A protein that grips DNA offers a binder an awkward mix of chemistry: positively charged side chains that like to stay in water, interspersed with nonpolar patches that like to be covered. The target here is such a protein, the pyrimidine dimer DNA glycosylase from Methanolobus, and the binder is a 66-residue miniprotein that meets it with two helices. All structures and binding changes below are computed predictions, with no measurement to confirm them.

Target sequence: MRMWDVDPELLCRNHLLGEHLEMHMFVGAIRNNKPIAGYLDGGLVDLDRIVERHNELAQEMQKRGYKHKSEISEEDSEMLKQYSDKTEYSGEVDVDRSVRDLLERCDECALRIRATINESKTSKGR

Starting binder: MTLTQKVYYAFDKLMDKVAFITFEIVDEIVDDDEELKEKLSLTMYQAIFDVTDKALQSIIKIVESQ

Co-folded model of the target and the binder:
């Protein structure tokens, strides 16, 4: 369970849908007082980005024509803020690690990532 | 990385595989109902994660007691 925090366009369908579900699962874990300190310390989630990341993923899902029905409520957004204010954990996602893991684990994400690199090199190539 | 962080990343890799299998199963069961696909995928993935996270936390207790 993790926040990838890469550009959502780089994710295959399953990683896009999976990370979207996992943002809701982090909200649920916090609501139910489940331990998440290891995810925060490990750079697997940024507590202050959960709502924004969910919305970034939902926007990419809509662009791809995937139906999106679940929202993060204002009540849950306020709960996340209160949790963040009282916790001493301030970890950020290790995005370089996210990229390396996606390249290693997923051929489709790897193709998307490499295509973006090649487009950047081609644009610079003159 | 600490041993605790290595365990978290190993379980993240496990759950990544579970997510792919979950979506594949749901796509085989449900034809054209994207609402039902989302509901079944969330239900299955959440249930498997709940069991797996209990195992993860038990392993972390062992690792951190060393």
């Amino acid at each position: 369970m993790r926040m990838w925090d890469v550009d959502p366009e780089l994710l295959c369908r399953n990683h896009l849908l999976g990370e979207h579900l996992e943002m809701h699962m982090f909200v649920g874990a916090i609501r139910n007082n489940k331990p998440i300190a290891g995810y925060l310390d490990g750079g697997l989630v940024d507590l202050d980005r959960i709502v924004e990341r969910h919305n970034e993923l939902a926007q990419e899902m809509q662009k791809r024509g995937y139906k999106h029905k679940s929202e993060i409520s204002e009540e849950d957004s306020e709960m996340l803020k209160q949790y963040s204010d009282k916790t001493e954990y301030s970890g950020e996602v290790d995005v370089d690690r996210s990229v390396r893991d996606l390249l290693e684990r997923c051929d489709e994400c790897a193709l998307r990532i490499r295509a973006t690199i090649n487009e950047s090199k081609t644009s610079k190539g003159r | 990385m600490t041993l605790t962080q290595k365990v978290y990343y190993a379980f993240d890799k496990l759950m990544d595989k579970v997510a792919f299998i979950t979506f594949e199963i749901v796509d085989e069961i449900v034809d054209d109902d994207e609402e039902l696909k989302e509901k079944l995928s969330l239900t299955m993935y959440q249930a498997i994660f709940d069991v797996t996270d209990k195992a993860l936390q038990s392993i972390i207790k062992i690792v951190e007691s060393q």

Each mutant is made from the current lead, the best design so far, and compared with it. Mutations are always in the binder.

## Leu42Tyr

Leu42, on helix 2, rests against the target's Leu21. With tyrosine there, predicted affinity is essentially unchanged. The ring keeps that contact and hydrogen-bonds to target His20, but binder Phe23 loses Leu21 and binder Glu35 loses target Lys69. Gains and losses may cancel, and the starting design remains the current lead.

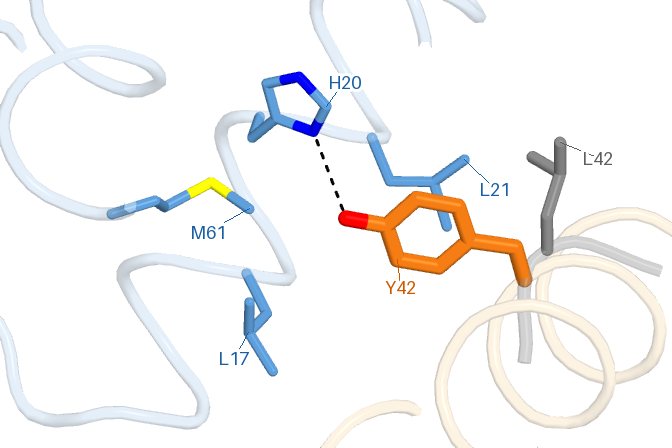
Leu42Tyr, with the old side chain gray, the new one orange, and target Leu17, His20, Leu21 and Met61 blue. Each close-up shows one of several predicted models, with close polar atoms joined by dashes; only those that persist from model to model count as bonds in the text.

## Gln5Lys + Tyr9Arg

On helix 1, Gln5 hydrogen-bonds to the target backbone at Asp41. Tyr9 does so at Gly42 and also contacts Arg2, Leu44 and Arg97. The pair is computed to be neutral and is not kept. Arg9 forms a salt bridge with target Asp101, a benefit perhaps offset by repulsion from the nearby target arginines.

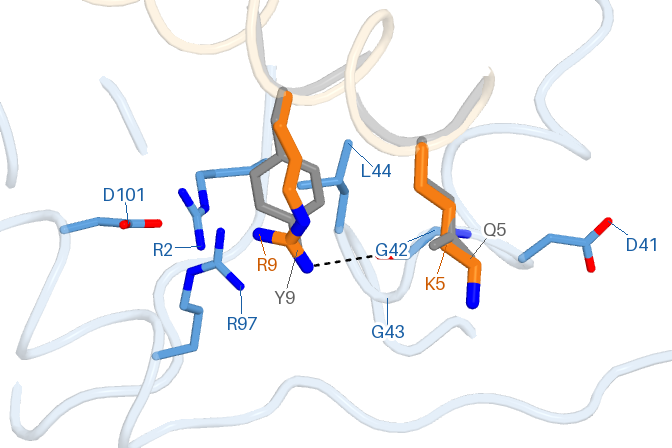
Gln5Lys + Tyr9Arg near target Arg2, Asp41, Arg97 and Asp101.

## Asp16Gln + Asp53Asn

Asp16, on helix 1, hydrogen-bonds to target His15 and forms a salt bridge with Arg105. Asp53, on helix 2, hydrogen-bonds to target Tyr39. Predicted affinity decreases. Gln16 still hydrogen-bonds to both partners but has no charge, while Asn53 only grazes Tyr39. Either loss could be responsible.

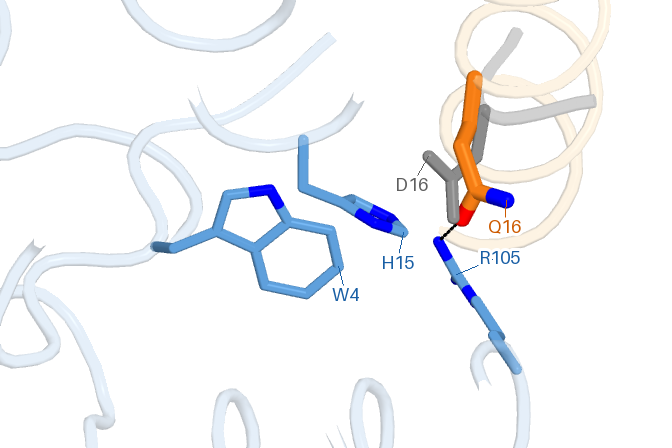
Asp16Gln beside target Trp4, His15 and Arg105.

## Ala47Gly

Ala47 sits on helix 2 with no lasting target contact. Removing its methyl group leaves predicted affinity about level. Glycine makes no contact either, which probably explains the indifference, and alanine stays.

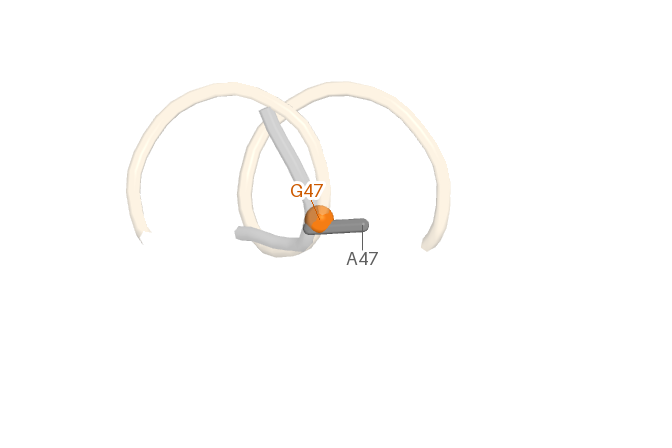
Ala47Gly, with no target residue close enough to draw.

## Asp12Phe + Tyr45Leu

Asp12, on helix 1, pairs with the charges of target Arg2 and Arg105 and hydrogen-bonds to the backbone of target Met1. Tyr45, on helix 2, hydrogen-bonds to target Glu22 and leans on Met25. This mutant is computed to be strongly unfavorable. Phe12 finds target Met1, Tyr39 and Leu44, and Leu45 touches Leu21, but this nonpolar contact apparently cannot replace the polar links lost at both positions.

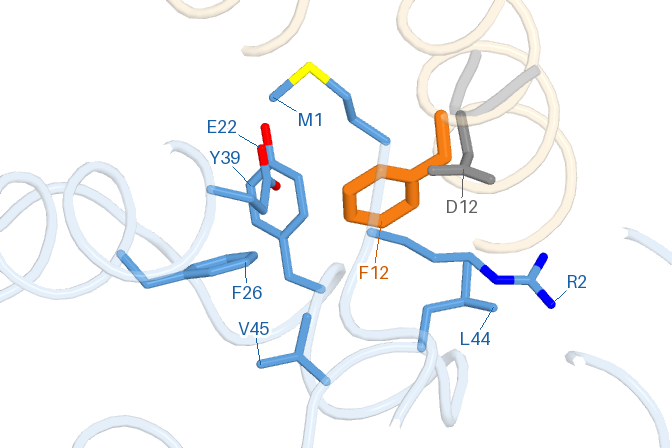
Asp12Phe among target residues including Met1, Arg2, Tyr39 and Leu44.

## Phe49Trp

Phe49, on helix 2, lies against target Met1 and Met25. Predicted affinity increases with tryptophan, and this mutant becomes the current lead. The larger ring keeps both methionines, reaches target Ala29, Lys34 and Tyr39, and hydrogen-bonds to Tyr39. Binder Glu38 also gains a hydrogen bond to the backbone of target Ser70. Fuller coverage of a largely nonpolar patch is the likely benefit.

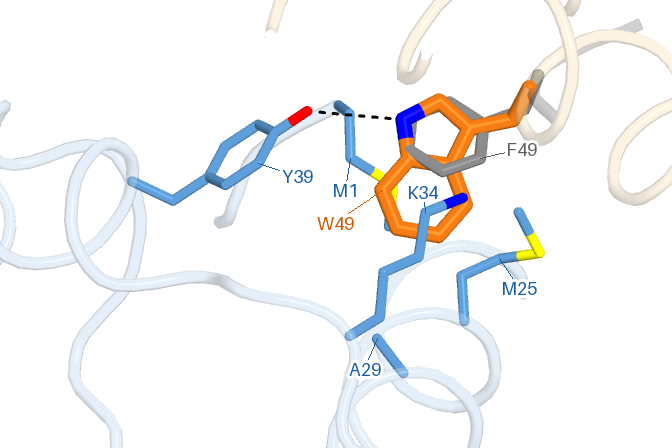
Phe49Trp with target Met1, Met25, Ala29, Lys34 and Tyr39.

## Asp16Tyr + Glu35Tyr

Asp16 engages target His15 and Arg105, while Glu35, early in helix 2, forms a salt bridge with target Lys69. The double mutation is computed to be unfavorable. Tyr16 makes new contacts with target residues including Trp4, Gly18 and Glu22, and Tyr35 lies against His68 and Lys69. Both salt bridges are gone, however, as is binder Asp12's backbone hydrogen bond, and these losses may outweigh the added packing.

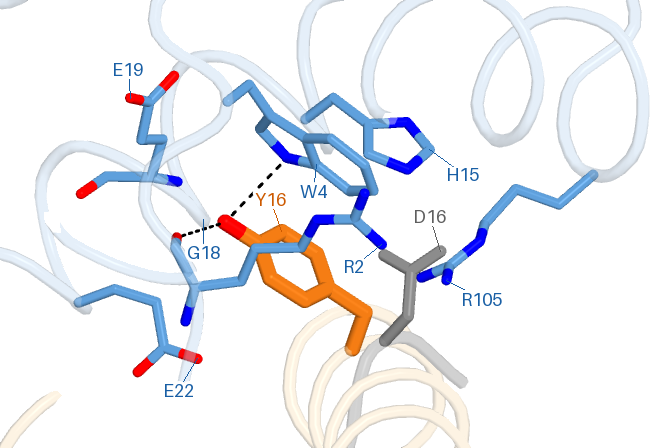
Asp16Tyr amid target Trp4, His15, Glu22, Arg105 and their neighbors.

## Glu34Asp + Ser41Phe

On helix 2, Glu34 contacts target Lys67 and Ser41 just brushes Leu21. Predicted affinity decreases sharply. Neither replacement holds a target contact, binder Phe23 loses target Gly18 and Leu21, and binder Tyr9 loses Arg2. The binder may be sitting differently, though neither mutation can be singled out.

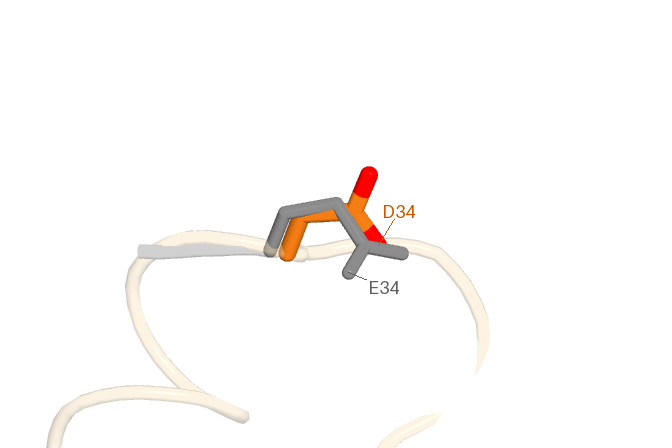
Glu34Asp, with the old binder overlaid on the new pose and no target residue near enough to draw.

## Lys13Leu

Lys13, on helix 1, lies alongside target Arg105. Leucine is computed to be neutral and is not adopted. It touches the same arginine, suggesting that this contact does not depend on charge.

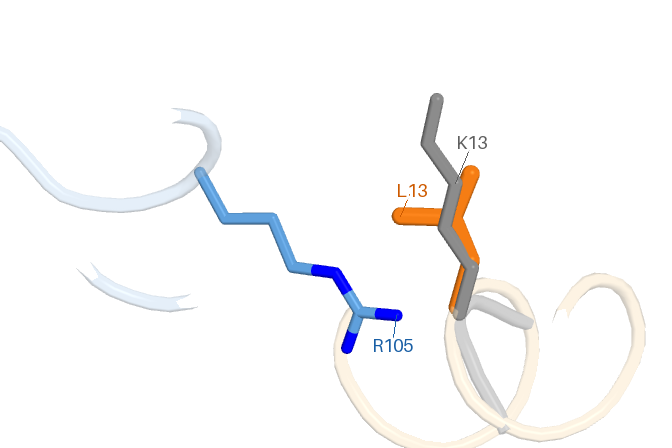
Lys13Leu next to target Arg105.

## Asp16Glu + Gln57His

Asp16 links target His15 and Arg105, and Gln57, late in helix 2, touches target Pro35. Predicted affinity holds steady, so the current lead stands. Both replacements preserve those contacts, including the salt bridge, which fits a preference for negative charge at position 16. Binder Trp49 loses target Tyr39 here, hinting that this particular contact is dispensable.

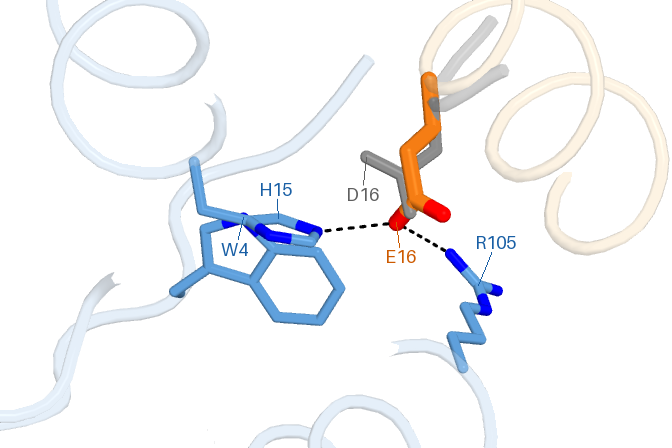
Asp16Glu with target Trp4, His15 and Arg105.

## Ser41Gly

Ser41 makes only glancing contact with target Leu21. Glycine is computed to be unfavorable. It has no steady contact of its own, and binder Glu38 and Gln46 lose target Ser70 and Met25, respectively. The contacts at position 41 do not explain the result, though glycine may loosen helix 2 at this point.

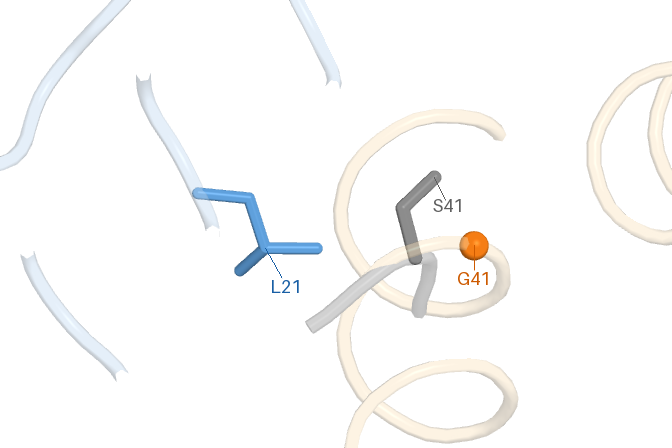
Ser41Gly near target Leu21.

## Trp49Phe + Asp50Asn

Trp49 spans the target patch from Met25 to Tyr39, and its neighbor Asp50 forms a salt bridge with target Lys34. There is a large decrease in predicted affinity. Phe49 reaches only the target methionines, and Asn50 lets go of Lys34. Undoing the earlier tryptophan gain probably explains part of the drop, and the lost charge may add to it.

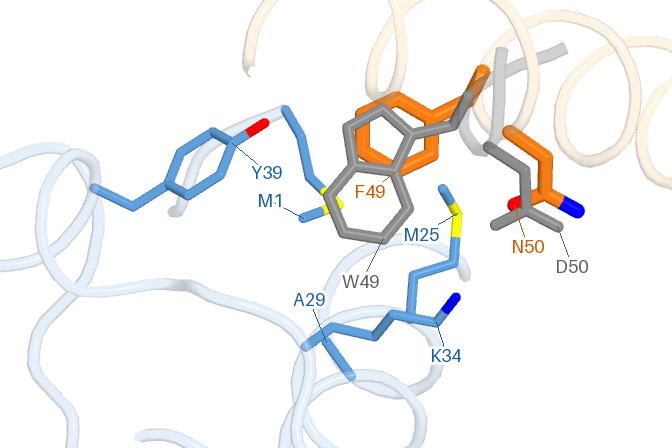
Trp49Phe + Asp50Asn facing target Met1, Met25, Ala29, Lys34 and Tyr39.

## Phe23Arg + Asp53Glu

Phe23, on helix 1, covers target Asn14, Leu17, Gly18 and Leu21, while Asp53 hydrogen-bonds to Tyr39. Together the mutations decrease predicted affinity. Arg23 retains only Asn14, whereas Glu53 keeps its hydrogen bond. Uncovering the nonpolar face of the target helix seems the likelier cause, although the effects are not separated.

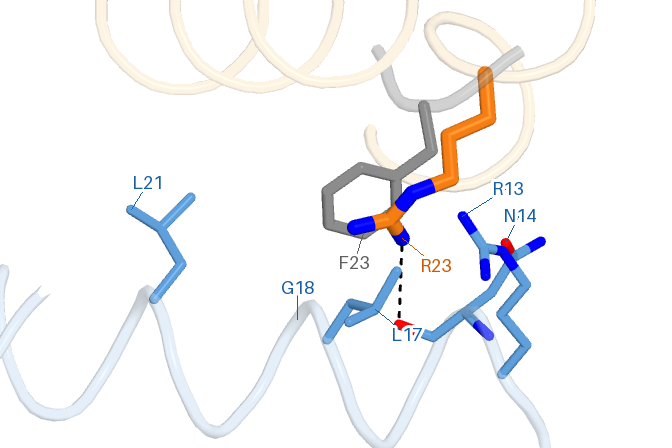
Phe23Arg against target Arg13, Asn14, Leu17, Gly18 and Leu21.

## Asp12Gly + Asp53Glu

Asp12 ties together target Met1, Arg2 and Arg105, and Asp53 holds Tyr39. The combination is computed to be highly unfavorable. Gly12 forfeits the salt bridges and backbone hydrogen bond, and this time Glu53 loses Tyr39. Both mutants lacking Asp12 fare very poorly, suggesting that it is an anchor, though each carries a second mutation.

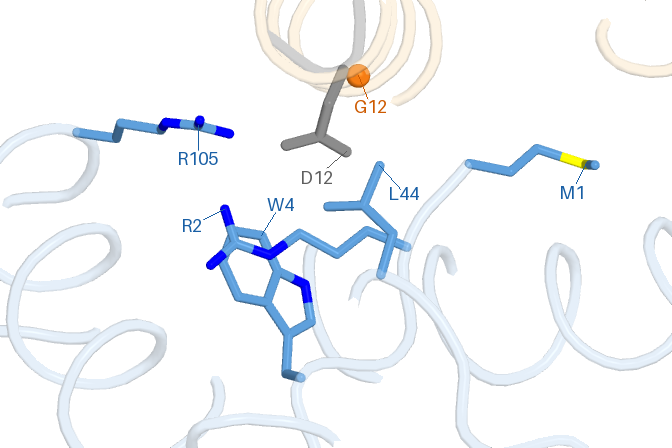
Asp12Gly with target Met1, Arg2, Trp4, Leu44 and Arg105.

## Ala19Leu + Gln46Asn

Ala19, on helix 1, has no stable target contact, and Gln46, on helix 2, touches target Met25. The pair is computed to be favorable and joins Trp49 in the current lead. Leu19 reaches target Gly18, Asn46 keeps Met25, and Trp49 adds Phe26, although binder Asp27 loses its salt bridge to target Arg13. Leucine may fill the space over the glycine, or the shorter amide may let helix 2 settle, so the credit belongs to the pair.

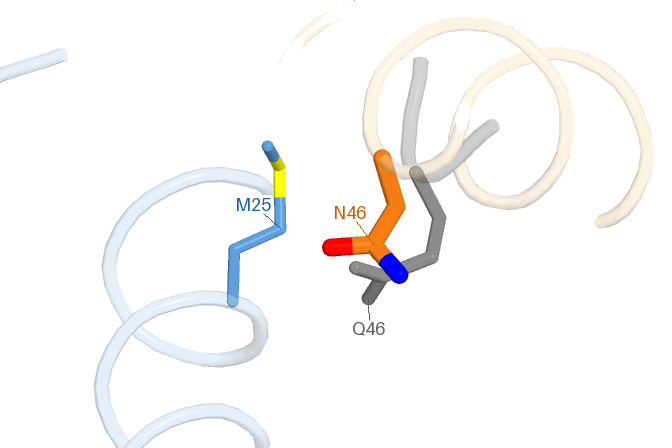
Gln46Asn beside target Met25.

## Leu19Phe + Leu42Met

Leu19 sits over target Gly18, and Leu42 now contacts Leu21 and Met25. Predicted affinity decreases with these replacements. Phe19 takes up target Asn14, Leu17 and Gly18 just as binder Phe23 loses them, and Met42 keeps only Leu21. The two binder rings may be competing for one surface.

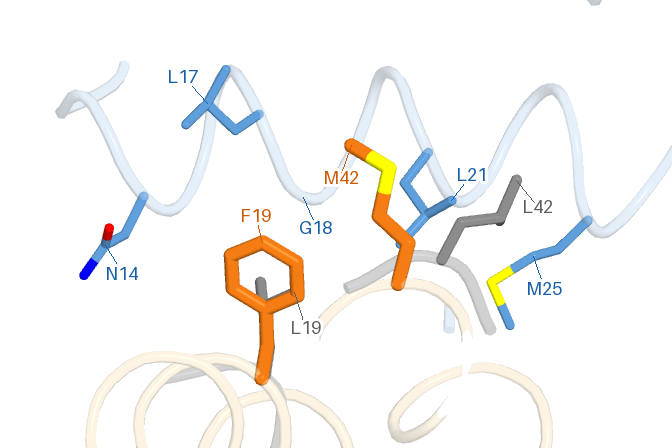
Leu19Phe + Leu42Met along target Asn14, Leu17, Gly18, Leu21 and Met25.

## What this target wants

The best design is the starting binder with Ala19Leu + Gln46Asn + Phe49Trp. Its predicted affinity is much higher than at the start, and its interface is modelled with confidence.

Final binder: MTLTQKVYYAFDKLMDKVLFITFEIVDEIVDDDEELKEKLSLTMYNAIWDVTDKALQSIIKIVESQ

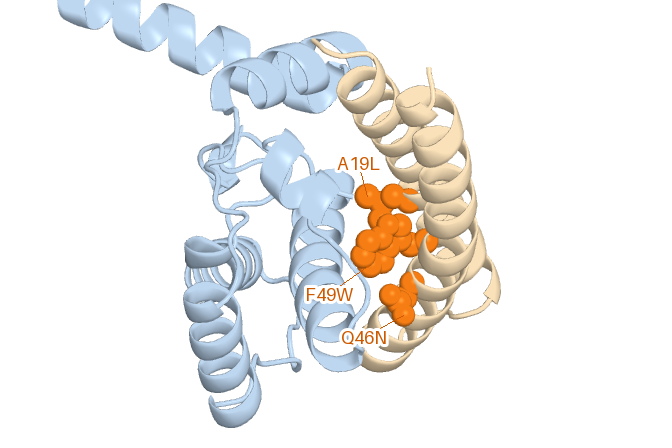
The final complex, with the target pale blue, the binder pale orange and the side chains that differ from the start as orange spheres.

On helix 1, the predictions favor acids facing the target's arginines: aspartate at 12 for Arg2 and Arg105, and aspartate or glutamate at 16 for His15 and Arg105. Further along they favor nonpolar cover around target Gly18, with a medium-sized Leu19 beside an aromatic Phe23.

On helix 2, the clearest preference is tryptophan at 49, spread over the patch around target Met25. The best design also has Leu42 and Asn46 against that methionine, Tyr45 hydrogen-bonded to target Glu22, and Asp50 and Asp53 facing target Lys34 and Tyr39.

The predictions argue against removing the interface acids, putting arginine at 23, crowding Phe23 with another ring, or replacing Ser41 with glycine or a bulky aromatic. Apart from Ser41Gly, these warnings come from paired mutations and are less certain for any one position. Overall, added packing is favored when the central salt bridges survive it.